# Tuning a minibinder against pseudouridine synthase C

A methionine sits midway along a strand of the target, ribosomal large subunit pseudouridine synthase C from Betaproteobacteria. A 63-residue minibinder lays a strand of its own beside it. All structures and outcomes here come from comparing computed models, not from measurement.

Target: MLVAGRWMEPLRHVRLPLLKYLLVSGERRVRVATEGKTAHTVFRLLARWQRFSLLEAELRTGRTHQIRVHLAHLGHPVAGDEKYGDFALNRVLAREGLKRMFLHAAQMRLPHPLAGTELQLKAALPPALVAFLQGIAARERQDHGEKI

Starting binder: PPVIEFDDDDEDFNVFRIRYGGRRLIVRISQDGSRVRFIFDPDGEEEYSDDDDFDFDYFFRFI

Co-folded model of the target and the binder:
Amino acid sequence: MLVAGRWMEPLRHVRLPLLKYLLVSGERRVRVATEGKTAHTVFRLLARWQRFSLLEAELRTGRTHQIRVHLAHLGHPVAGDEKYGDFALNRVLAREGLKRMFLHAAQMRLPHPLAGTELQLKAALPPALVAFLQGIAARERQDHGEKI
Amino acid sequence: PPVIEFDDDDEDFNVFRIRYGGRRLIVRISQDGSRVRFIFDPDGEEEYSDDDDFDFDYFFRFI
């Protein structure tokens, strides 16, 4: 995912419990709370620029909005996230070509339910998100990770 | 060997269609991992996995 700000750690385990609640509008939300369900996300730094970082996440638990809420709580909201993100920044990013939240389910491994063999499901990063990253890389100096 | 087809028509979900031994499996995963649905199709019958909250026995990687 592309996040706001400069993520400094090459690898970070985030263990913050999550609690579902309703807004006054009736809209569903999630927050970090000690009374919530246990939640564990592992983040790896892929690339860092002046205003953004590109992260990889591995889920150790699967809670509603887990990645988005963990990152927002840490002050690194996901770019284009309309629920937990930086809404002022998102308006700027939309004008710069970001048409969706920059978060992509890249890989899943699961046992085949009938055969018991491991299935490897992979989805390449969408071309629109690749193009958006190339735009960042053209405008900002990268100071960590592989050249995009 | 399983035949796996990725459907990229939906921006909100990755959809995989898997065929193995005459059986069909559809896996839908939301881009944030919050919703995962397994559909065991022989056509006209859906088995829905409620994935509101779960502890993973599966590996998921997000970018």

Each candidate changes the best binder so far, called the baseline, and its changes carry forward only if it improves on that design.

## Q31->R/R61->Q

Binder loop residue Q31 hydrogen-bonds to target H104 and A105, while strand residue R61 forms a salt bridge with target E56. Q31->R/R61->Q may render the binder less potent than the baseline, the prediction suggests. R31 loses those hydrogen bonds and approaches target R100, and Q61 hydrogen-bonds to E56 without a charge pair. Both repulsion and lost attraction could contribute.

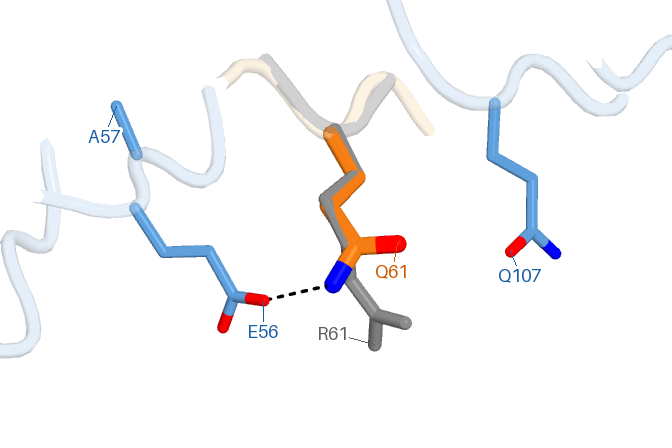
R61->Q (old side chain gray, new orange) beside target E56, A57 and Q107 (blue). Here and below, any dashes link polar atoms that lie close in one sampled model; a bond that most other predictions lack is treated as absent in the text.

## F59->K

On the binder's last strand, F59 rests against target E58, Q107 and R109. Assessed for binding, the F59->K variant is predicted to hold about as strongly as the baseline. Lysine gives up the packing but keeps a backbone hydrogen bond to R109, so the ring seems dispensable.

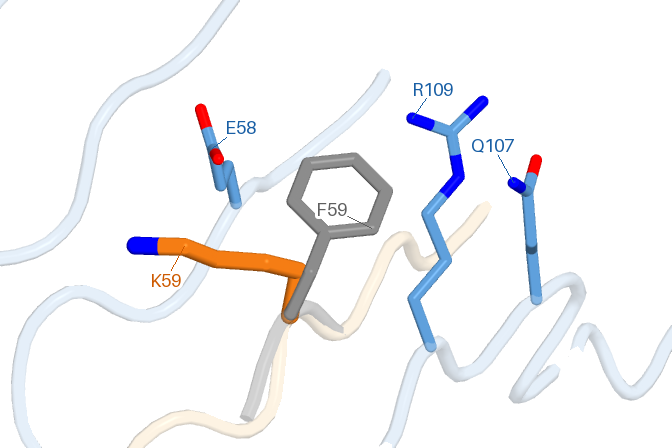
F59->K beside target E58, Q107 and R109.

## L25->K

Binder strand residue L25 touches target P113. Built from the baseline, the L25->K variant is predicted to be much the weaker binder. No reliable complex emerges, perhaps because a charge suits this nonpolar contact poorly.

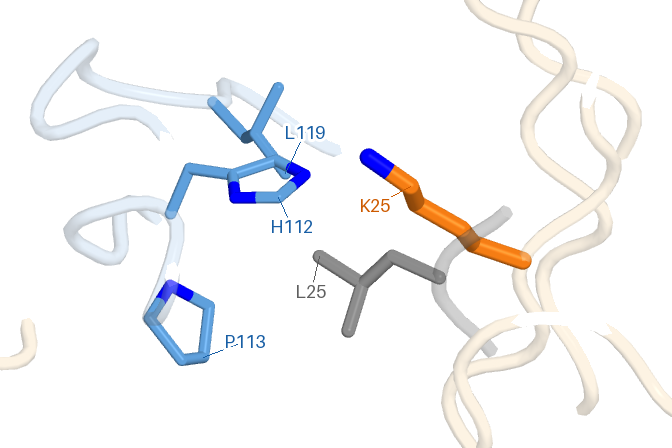
L25->K near target H112, P113 and L119.

## V27->P

Further along that strand, V27 meets target L121. Introduced into the binder, V27->P severely compromises predicted affinity. The binder's placement becomes uncertain, and proline, which lacks a backbone NH, probably disrupts its sheet.

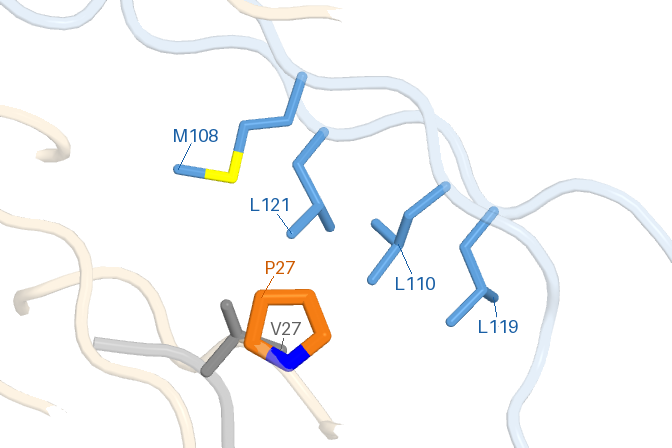
V27->P near target M108, L110, L119 and L121.

## F16->V/F56->Y/R61->L/F62->H

Binder F16 touches target L121 and K122, F56 lies along target L59 to G62, R61 pairs with target E56, and F62 contacts target L59, I67, L103 and A105. These four changes may leave the binder far less potent, by prediction. No dependable pose remains to separate the effects of altered packing and the lost charge.

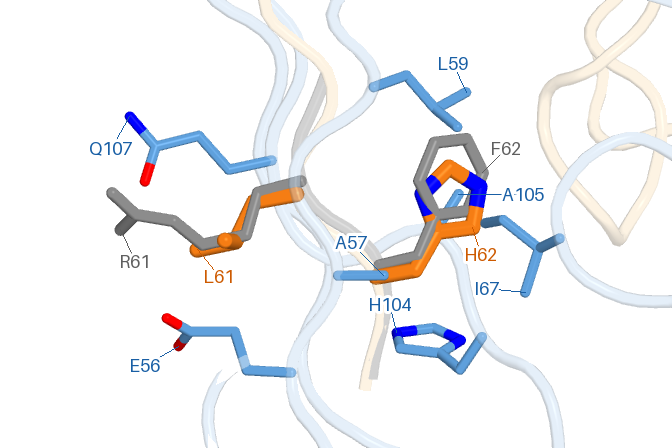
F62->H and R61->L among target E56, L59, I67 and Q107.

## D53->E/D55->E

In a binder loop, D53 forms salt bridges with target K20 and K37, and D55 with target R63. With both lengthened, modelled binding is about as strong as the baseline's. The bridges survive and E53 adds one to R63, suggesting the loop accommodates either acid.

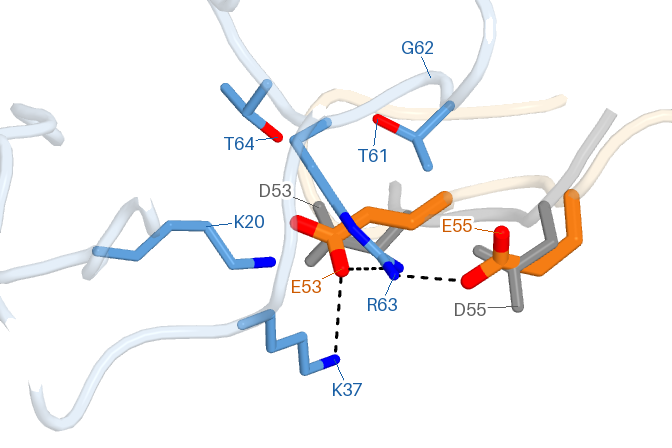
D53->E/D55->E near target K20, K37 and R63.

## D32->V/D53->E/Y58->I/F59->Q

Binder loop residue D32 pairs with target R68, and Y58 touches target L110 and P111. Changing them along with D53 and F59 yields a variant expected to be by far the weaker binder. It has no trustworthy placement, so the loss of D32's charge is only one possible cause.

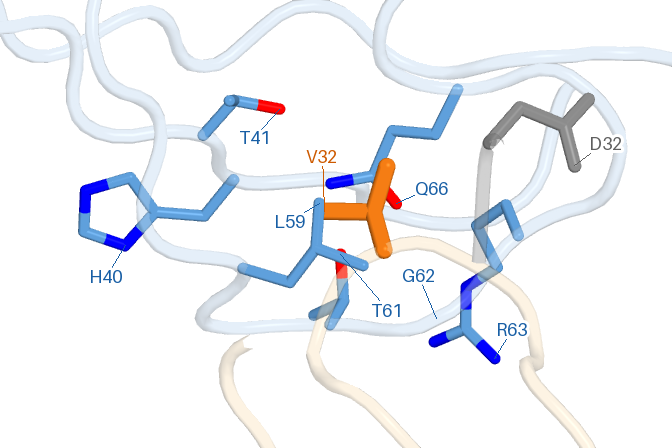
D32->V, with the variant laid onto the earlier pose and target H40, T41, R63 and Q66 drawn.

## F16->M

From the binder's second strand, F16 leans on target L121 and K122. Introduced alone, F16->M sharply reduces computed affinity. The complex is no longer well defined, which suggests that a flexible chain cannot replace this flat ring, despite being hydrophobic.

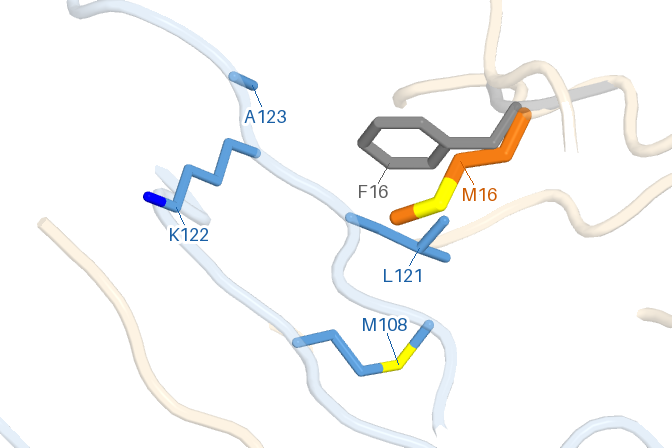
F16->M, with the variant laid onto the earlier pose, near target M108, L121, K122 and A123.

## I4->L/I18->N/R23->E/F62->M

Binder strand residues I4 and I18 share target L121, R23 touches target L114, and F62 sits against target I67 and L103. Together, these changes may make the binder much less potent, as modelled. No convincing pose results. Polar asparagine in a greasy patch is a plausible but unisolated cause.

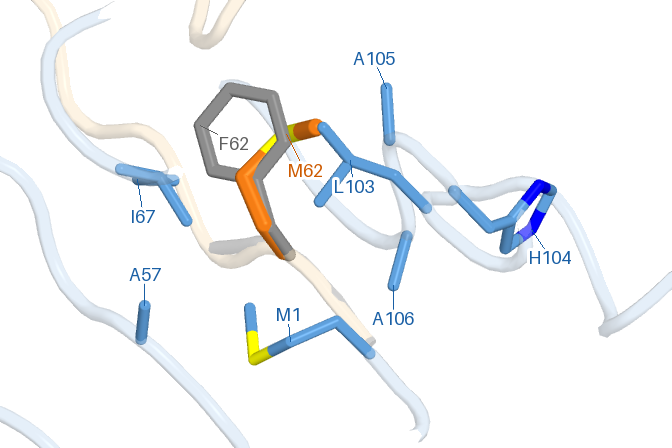
F62->M among target M1, I67, L103 and A105.

## Y58->I

Just before the binder's last strand, Y58 contacts target L110 and P111. Assessed alone, Y58->I is predicted to bind about as strongly as the baseline. Isoleucine reaches target M108 and L110, apparently exchanging one nonpolar contact for another.

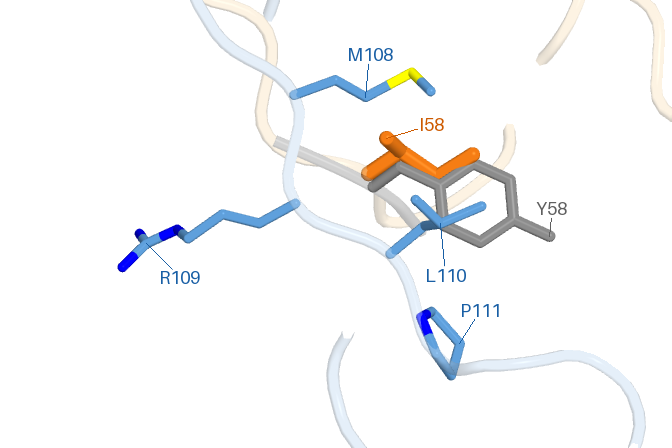
Y58->I beside target M108, L110 and P111.

## D53->E

Binder D53 pairs with target K20 and K37 and hydrogen-bonds to the backbone of target T64. Built from the baseline, D53->E is predicted to be neither clearly stronger nor weaker. Glutamate preserves these interactions, which probably explains the tie. The earlier loss involving D53->E and Y58->I therefore likely reflects D32->V, F59->Q or the combination.

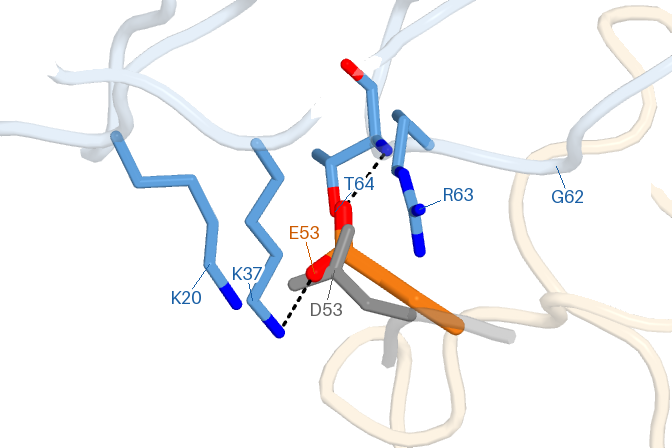
D53->E near target K20, K37, R63 and T64.

## E11->P/F60->I

Binder loop residue E11 hydrogen-bonds through its backbone to target R100, and strand residue F60 touches target M108. Introducing E11->P/F60->I improves predicted affinity, making this the new baseline. Both contacts persist, though position 60 loses a backbone bond to target L59. Proline may stiffen the loop and isoleucine favors strands, but the contacts do not explain the gain.

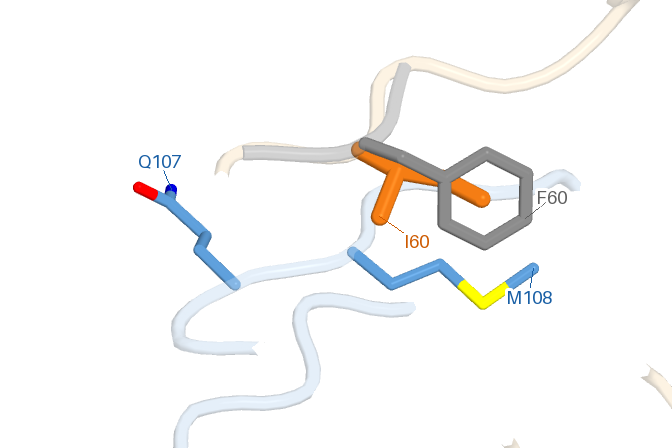
F60->I beside target Q107 and M108.

## D51->I

Binder loop residue D51 forms a salt bridge with target R28 and a backbone hydrogen bond to target K20. D51->I may render the binder more potent, according to the prediction, and joins the baseline. I51 only grazes target M108, while binder F38 gains target P113 and binder F56 gains target P111. Binder D53 also loses its lysine bridges, so the loop may be rearranging toward nonpolar packing.

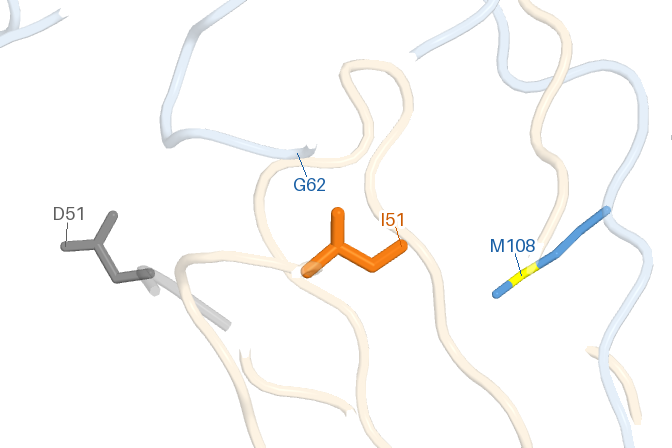
D51->I, with the old binder laid onto the new pose, near target G62 and M108.

## Y58->F/F59->Y/R61->V/I63->P

Binder Y58 now just brushes the target, F59 lies against target R109, R61 pairs with target E56, and terminal I63 makes backbone bonds with target M1 and H104. With all four changed, computed binding is far weaker than the baseline's. F58 reaches target M108 and L110, but V61 loses the salt bridge and P63 the H104 bond. Either loss could loosen the strand.

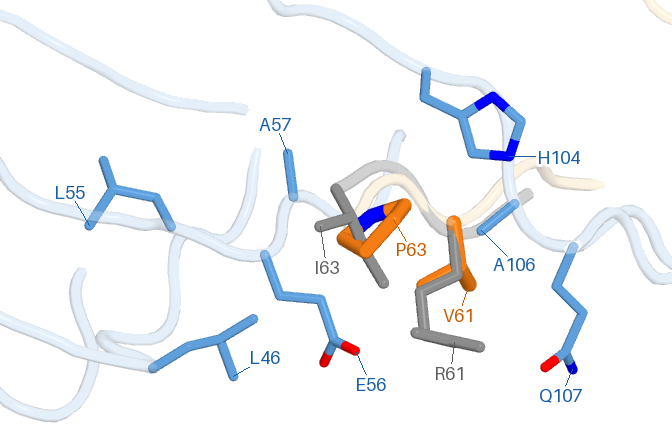
I63->P and R61->V near target E56, H104, A106 and Q107.

## F6->L/Y20->L/S49->I/F62->V

On the binder's strands, F6 touches target A123, Y20 meets target A115 and T117, S49 has no lasting partner, and F62 nestles among target L59, I67 and L103. The variant built with these changes is predicted to be the stronger binder and becomes the baseline. L6 keeps A123, L20 contacts target H112 and T117, and V62 meets target M1, I67 and L103. Binder I60 now touches L59. Smaller side chains may fit more snugly, though no single change can claim the gain.

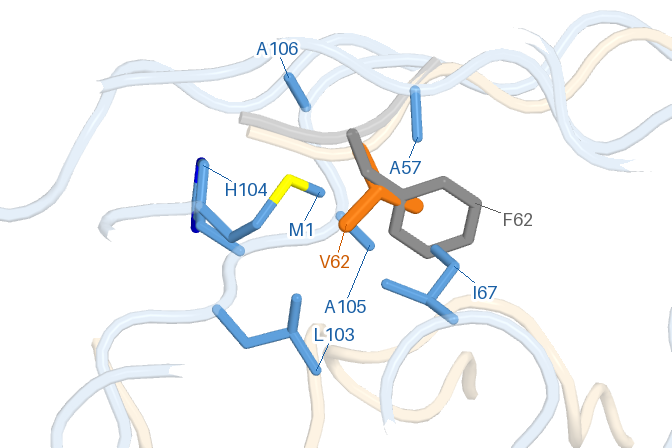
F62->V among target M1, A57, I67 and L103.

## F16->K/R23->I/F56->Y/F59->L

Binder F16 still covers target L121 and K122, R23 touches target L114, F56 meets target L110 and P111, and F59 rests on target E58, Q107 and R109. Introduced together, these changes greatly compromise predicted affinity. No credible complex forms. Lysine at position 16 is a reasonable suspect, since even methionine was poorly tolerated there.

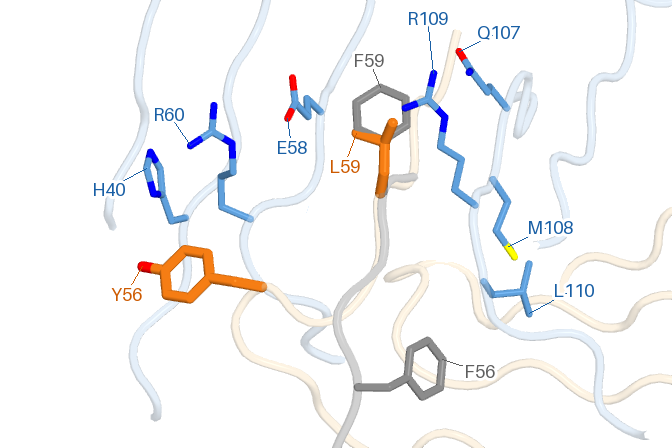
F59->L and F56->Y near target E58, R60, R109 and L110.

## What this target wants from a binder

The best design carries F6->L/E11->P/Y20->L/S49->I/D51->I/F60->I/F62->V and is predicted to bind far better than the start.

Final binder: PPVIELDDDDPDFNVFRIRLGGRRLIVRISQDGSRVRFIFDPDGEEEYIDIDDFDFDYFIRVI

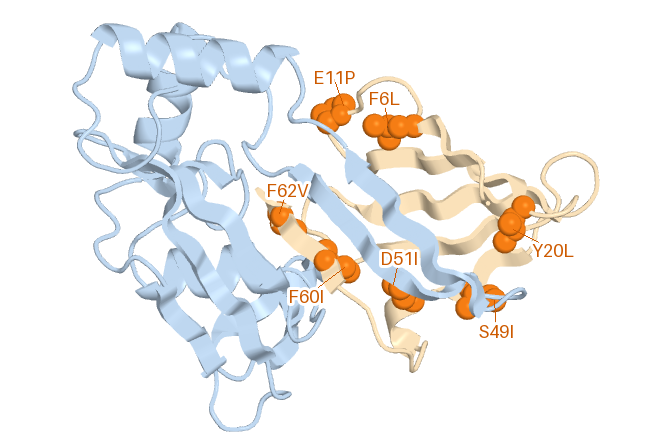
The final complex, with the target pale blue, the binder pale orange and changed side chains as orange spheres.

The predictions favor a binder strand at positions 59 to 63 whose backbone bonds to target M1, A57, L59, H104, A106, Q107 and R109. The best design keeps R61 opposite target E56 and has branched nonpolar residues at 60 and 62, against target M108 and I67 respectively, although none of these choices was tested alone.

They also favor a hydrophobic binder face, with I4, aromatic F16, I18 and V27 around target L121, and L25, F38 and F40 around target P113. Binder position 51 does better with isoleucine than aspartate, while 53, 55, 58 and 59 tolerate some substitution. The models argue against removing the ring at 16, placing lysine at 25 or putting proline in the strand at 27.